Mutations in a minibinder against human NEURL4

The binder covers a surface of human Neuralized-like protein 4 (NEURL4) made of strands and neighbouring loops, where hydrophobic side chains lie among polar and charged ones.

The target sequence is: TLEFLENHGKNILLSNGNRTATRVASYNQGIVVINQPLVPQLLVQVRIDFLNRQWTSSLVLGVITCAPERLNFPASACALKRAAWLLRGRGVFHNGLKICEKFGPNLDTCPEGTILGLRLDSSGGLHLHVNGVDQGVAVPDVPQPCHALVDLYGQCEQVTIVNP

The starting design, a helical minibinder of 95 residues, is: ERSDAMLLFFEARQIIERGGDPEEALKKAKEAFELFIKEGDLVLAAFTAVVIVELLKKLGKDPEEIKKWIEIAIELAEKAGDKWLVELARKLEKE

Backbone model:
């Protein structure tokens, strides 16, 4: 079954059979990774459970292409300078560099209850889903294997894996 | 659908982070703790007990009460089986 890996950011506690991640301190150190690599048949879905609107920025969503079990995570996903493709706000970033200004909805404005999904298509394109609706290809050719990543940054204090 | 325990927990944390009234934070943390216990969330109950200990120490509360909450935090962390959380709770005994 899908779970968050035990290797995660320092401010994260995992609960609910490692399917719920809670950031229990500060605004950062909240990176979590899904335990199974993405494959074309797999749509990884997480629900935003708790937000604190005191912060202006919210969660970052994406994939890493290096082995996650022993990776040392930086304070935030945006500091990942290799093997990372990230969605932040409306932008798409590769290894810390913005490669697309505007893709899909603004993640900083997603309310509690939003279900965000990631999947690969048969060509290796990374798709974002929002509440079940495919937003299209964010990244056209992601190297495999890759793992879905969530950074519970800023506003985002809790997410839960909601895959059936 | 929103968890009352999580709301209280985060309210207590916000008070702590803003340097607000630690008595108010303690009240909310204790309420969150009771709800986490009722829900069976041992991980969050254990962490909330750690927060309660830190608040009690900051407030200069009765050493017996502080000791009781340290024991609660350790017991719950062990029951939850989270190695990091066990280590965190055990540090409370040294201070």
């Amino acid at each position: 079954t899908l779970e968050f890996l035990e290797n995660h950011g320092k401010n994260i506690l995992l609960s609910n059979g490692n399917r719920t991640a809670t950031r229990v301190a500060s605004y950062n150190q909240g990176i979590v990774v899904i335990n199974q690599p993405l494959v074309p048949q797999l749509l990884v879905q997480v629900r935003i459970d708790f937000l604190n609107r005191q912060w202006t920025s919210s969660l970052v969503l994406g994939v890493i292409t290096c082995a996650p079990e022993r990776l040392n995570f930086p304070a935030s996903a945006c500091a990942l300078k290799r093997a990372a493709w990230l969605l932040r706000g409306r932008g798409v970033f590769h290894n810390g560099l913005k490669i697309c200004e505007k893709f899909g909805p603004n993640l900083d404005t997603c309310p509690e209850g939003t279900i965000l999904g990631l999947r690969l298509d048969s060509s290796g394109g990374l798709h974002l889903h929002v509440n079940g609706v495919d937003q299209g290809v964010a990244v056209p050719d992601v190297p495999q294997p890759c793992h879905a990543l969530v950074d519970l940054y800023g506003q985002c204090e809790q997410v839960t894996i909601v895959n059936p | 659908e929103r968890s009352d325990a999580m709301l209280l927990f985060f309210e207590a944390r916000q008070i702590i982070e803003r340097g607000g009234d630690p008595e108010e934070a303690l009240k909310k943390a204790k309420e969150a703790f009771e709800l986490f216990i009722k829900e069976g969330d041992l991980v969050l109950a254990a962490f909330t007990a750690v927060v309660i200990v830190e608040l009690l120490k900051k407030l200069g509360k009765d050493p017996e009460e502080i000791k009781k909450w340290i024991e609660i935090a350790i017991e719950l962390a062990e029951k939850a089986g989270d190695k990091w959380l066990v280590e965190l709770a055990r540090k409370l005994e040294k201070e």

Every complex described here is a computed model, and every outcome is a prediction drawn from such models, with nothing measured. Each mutant is made from the best design so far, the incumbent, and compared with it.

The first mutant has serine in place of Met6, which lies in the binder's first helix against target Phe50. Predicted affinity is essentially unchanged, and methionine stays. Serine still touches Phe50 and hydrogen bonds to target Gln158, so a polar gain may offset the loss of hydrophobic surface.

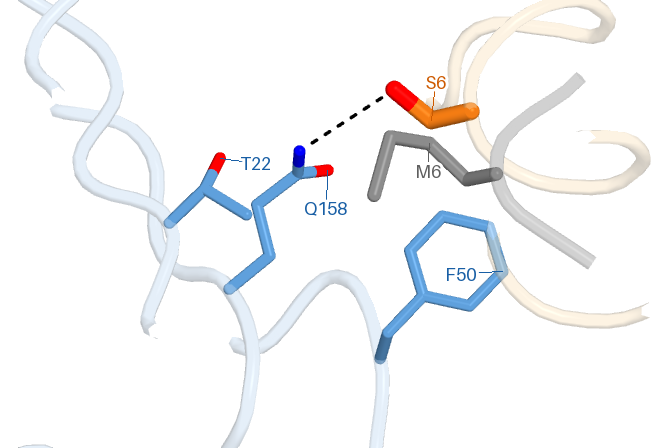
Serine (orange) in place of Met6 (gray), with target Thr22, Phe50 and Gln158 in blue. Only one of the repeated predictions is pictured each time, with dashes for its possible hydrogen bonds; the discussion ignores those that don't recur across predictions.

Farther along that helix, isoleucine goes in place of Phe9, which rests on target Val24. This mutant is a poorer predicted binder and is set aside. The model gives no reliable placement for it, so contacts cannot explain the decline.

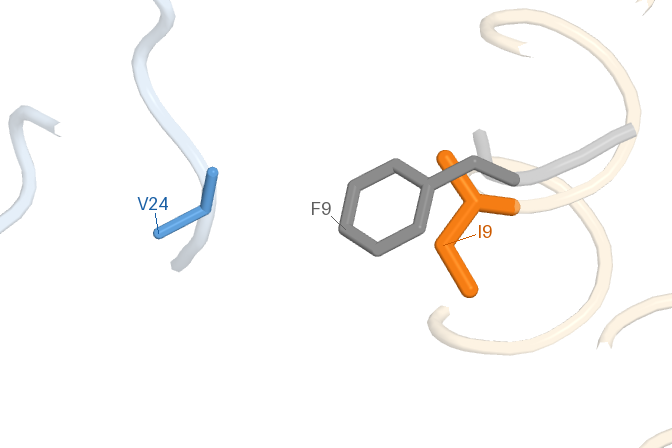
Isoleucine in place of Phe9, with target Val24.

In the binder's third helix, phenylalanine stands in place of Leu44, which only grazes target Leu13 and Thr22. Predicted affinity is higher, and the mutant becomes the incumbent. The ring lies against target Leu13, Ser15, Thr22 and Val24, probably filling space that leucine leaves open.

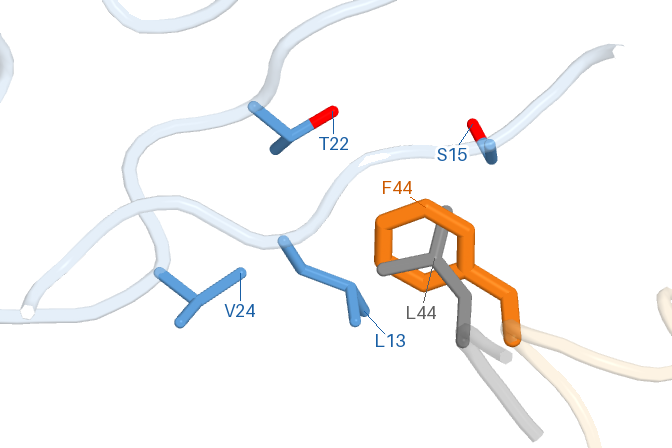
Phenylalanine in place of Leu44, with target Leu13, Ser15, Thr22 and Val24.

The next mutation puts methionine in place of Trp84, a fifth-helix residue that leans on target Leu13. The result is inferior by the score, so tryptophan remains. Methionine gives up Leu13 and merely brushes target Ile12, suggesting that a thin, flexible chain cannot replace the broad indole face.

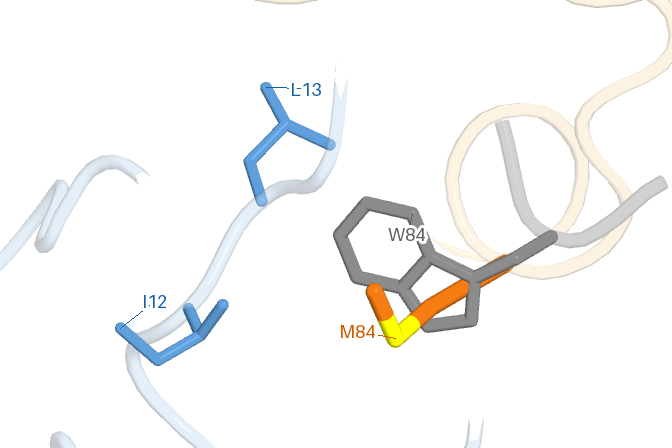
Methionine in place of Trp84, with target Ile12 and Leu13.

A binder loop receives asparagine in place of Asp41, which has no lasting contact with the target. The mutant is a better predicted binder, and Asn41 is carried forward. Asparagine makes no lasting contact either, although a hydrogen bond appears elsewhere, between binder Arg18 and target Gln54. Removing the charge may act indirectly, but the contacts leave the cause open.

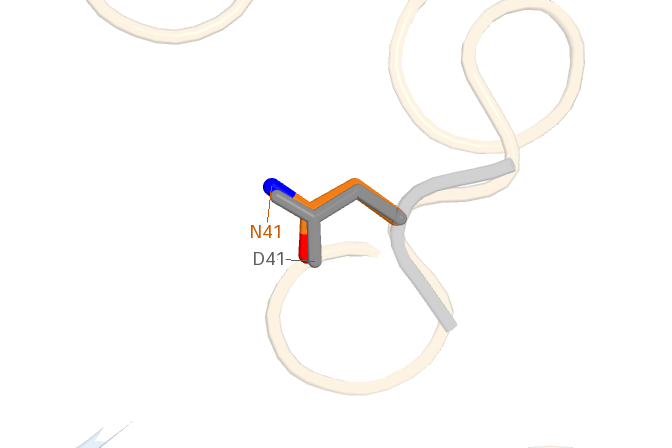
Asparagine in place of Asp41, with no target residue near enough to show.

Back in the third helix, glutamine is tried in place of Val43, which touches target Leu13 and Ser15. Predicted affinity is far lower, and valine is retained. Glutamine trades those contacts for a hydrogen bond to the backbone of target Leu14, while binder Glu17 loses its bond to the backbone of target Ser26. The position seems to need compact, nonpolar packing.

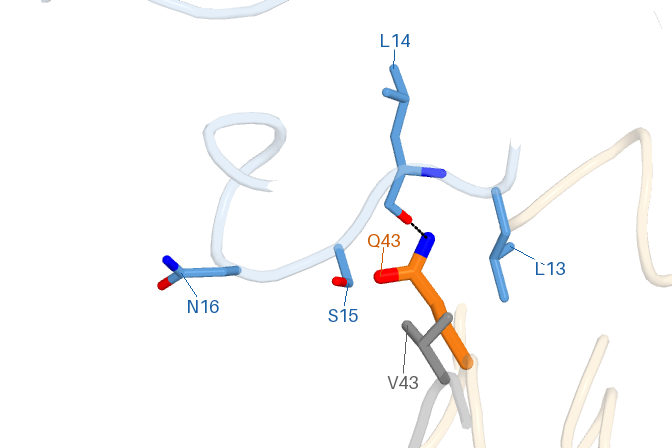
Glutamine in place of Val43, with target Leu13, Leu14, Ser15 and Asn16.

Another mutant has phenylalanine in place of Met6, the neighbour of target Phe50. It is superior by the score and takes over as incumbent. The partner is still Phe50, and a few contacts elsewhere lapse, including the bond from binder Arg18 to target Gln54. Since serine and methionine fare alike here, the gain plausibly comes from one aromatic ring meeting another.

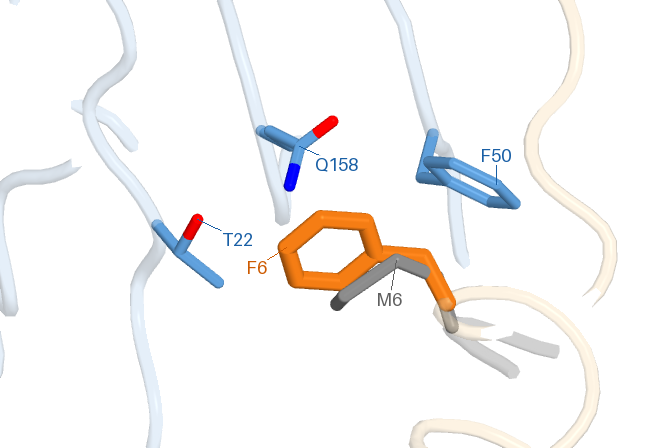
Phenylalanine in place of Met6, with target Thr22, Phe50 and Gln158.

Also in the first helix, lysine goes in place of Gln14, which just reaches target Asn52 and Glu157. The two designs are about level by the score, and the incumbent stands. Lysine skims target Leu51 and Asn52 without forming a salt bridge to Glu157, so its charge apparently adds little.

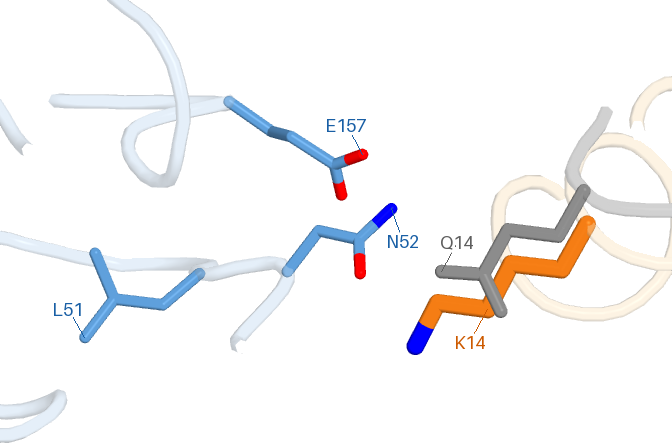
Lysine in place of Gln14, with target Leu51, Asn52 and Glu157.

A loop mutation sets tryptophan in place of Asp82, which has only glancing contact with target Leu13. This is a far poorer predicted binder, and aspartate stays. The new ring covers target Leu13 and Leu14, but binder Trp84 loses its hold on Leu13. The two bulky side chains may be competing for one patch.

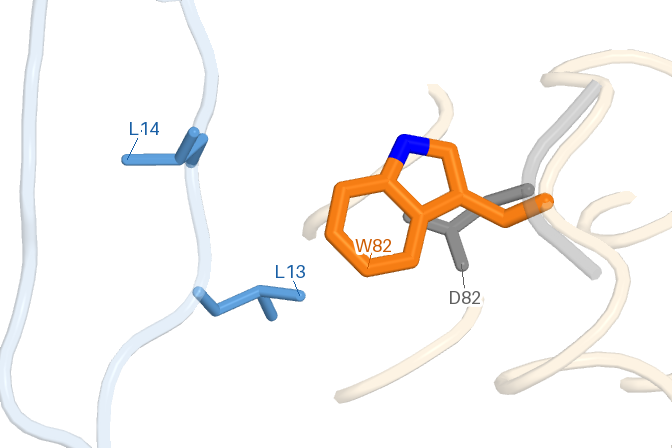
Tryptophan in place of Asp82, with target Leu13 and Leu14.

Next comes valine in place of Phe47, whose ring extends from the third helix to target Leu13 and Val24. Predicted affinity is much lower, and the mutation is dropped. The modelled arrangement is too uncertain to assign new contacts, though valine is presumably too short to span both target residues.

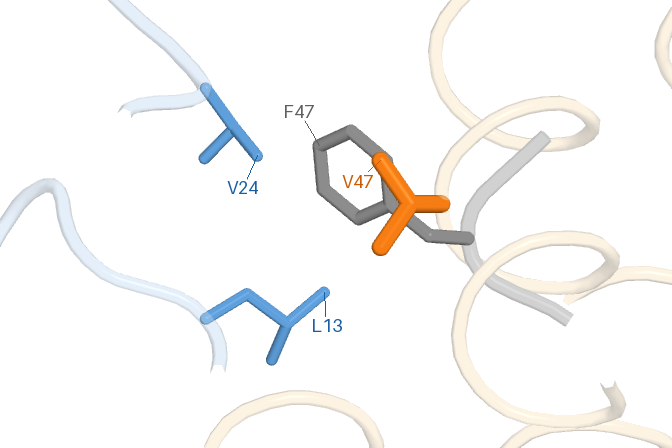
Valine in place of Phe47, with target Leu13 and Val24.

Arginine is then tried in place of Gln14, still at the fringe of target Asn52 and Glu157. The mutant is a better predicted binder and becomes the incumbent. Arginine lies along Asn52 and forms a salt bridge with Glu157, while binder Arg2 gains contact with target Phe50. Lysine carries the same charge without benefit, so the reach and flat shape of the guanidinium group probably matter.

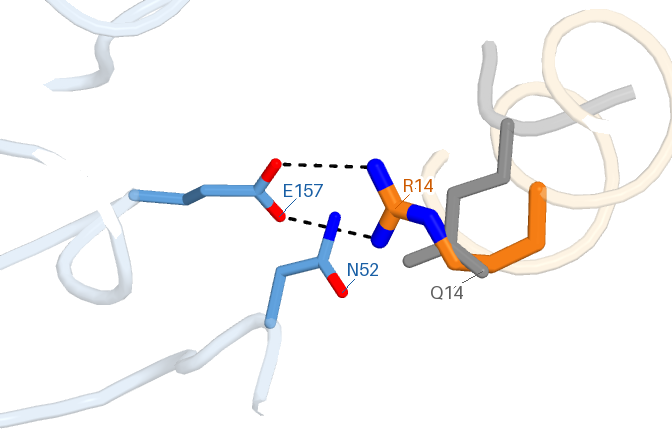
Arginine in place of Gln14, with target Asn52 and Glu157.

One helical turn away, threonine goes in place of Glu17, which now sits near the like charge of target Glu157. By the score this mutant is inferior, so glutamate is kept. Threonine finds no stable partner on the target, and binder Arg14 slips off target Asn52. Glutamate may help position that arginine, a service that would outweigh the repulsion.

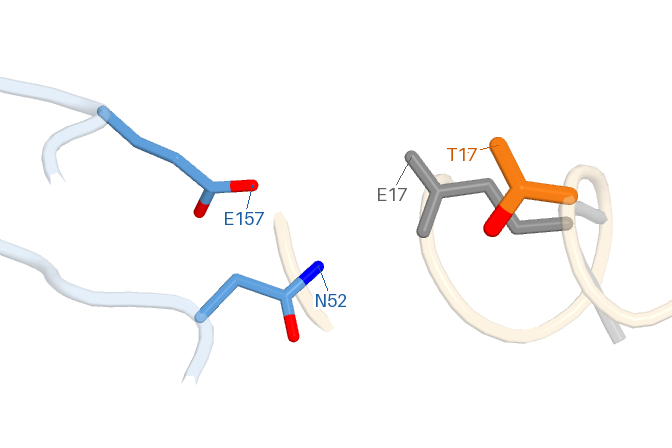
Threonine in place of Glu17, with target Asn52 and Glu157.

Tyrosine in place of Phe44 adds a hydroxyl to the ring seated among target Leu13, Ser15, Thr22 and Val24. The mutant is far inferior by the score, and phenylalanine remains. Tyrosine keeps those neighbours and hydrogen bonds to Thr22 and the Leu13 backbone, but binder Arg2 loses both target Phe50 and its salt bridge to target Glu112. Burying the hydroxyl may cost more than its bonds repay, or may shift the binder.

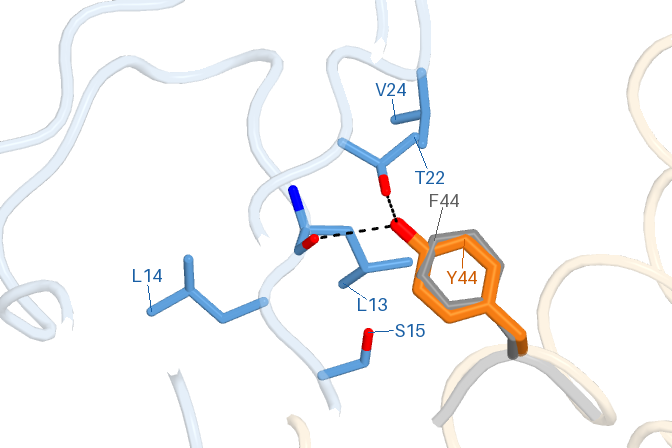
Tyrosine in place of Phe44, with target Leu13, Leu14, Ser15, Thr22 and Val24.

Tyrosine is also tried in place of Arg14, which contacts target Asn52 and pairs with target Glu157. Predicted affinity is slightly lower, leaving the incumbent unchanged. Tyrosine lies against both residues and hydrogen bonds to Glu157, which seems to recover most of what the salt bridge provides.

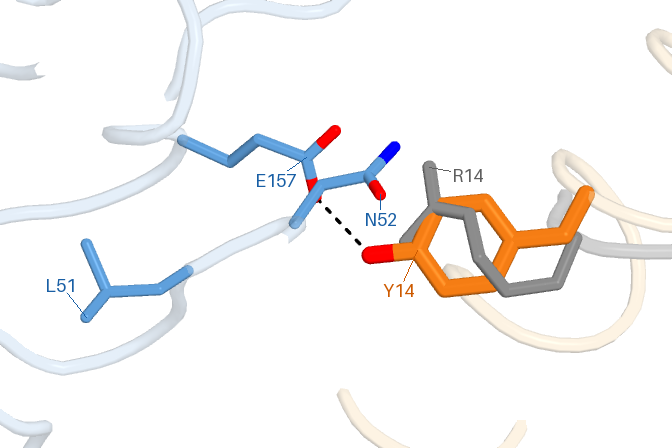
Tyrosine in place of Arg14, with target Leu51, Asn52 and Glu157.

The best design overall carries Phe6, Arg14, Asn41 and Phe44. It is a far better predicted binder than the start, and its interface is modelled with confidence.

Its sequence is: ERSDAFLLFFEARRIIERGGDPEEALKKAKEAFELFIKEGNLVFAAFTAVVIVELLKKLGKDPEEIKKWIEIAIELAEKAGDKWLVELARKLEKE

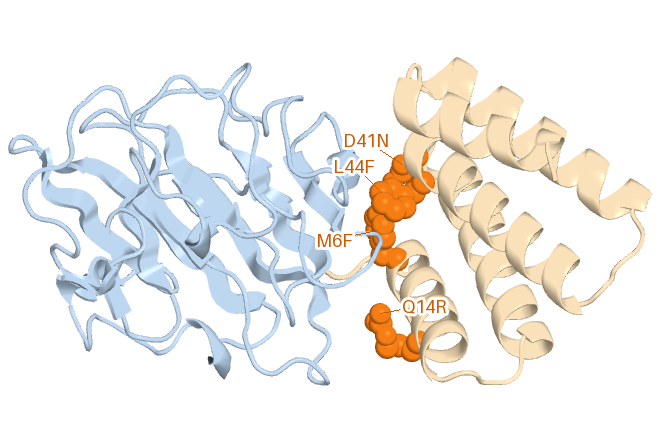
The final complex, with the target pale blue, the binder pale orange and the side chains that differ from the start as orange spheres.

The predictions favor a binder that covers two hydrophobic patches on this target. Around target Leu13 and Val24, they favor phenylalanine at binder positions 44 and 47, a compact valine at 43 and tryptophan at 84, with binder Leu85 alongside. At target Phe50, they favor an aromatic ring at binder position 6, next to binder Phe10. Binder arginines supply the charge pairs: Arg14 with target Glu157, and Arg2, which is not itself varied, with target Glu112. Binder Asn41, Phe9 and Glu17 are preferred to the alternatives tried, for less evident reasons.

The predictions disfavor smaller side chains at binder positions 47 and 84, a bulky ring at 82, and polar groups at 43 or 44, even when those groups make new hydrogen bonds.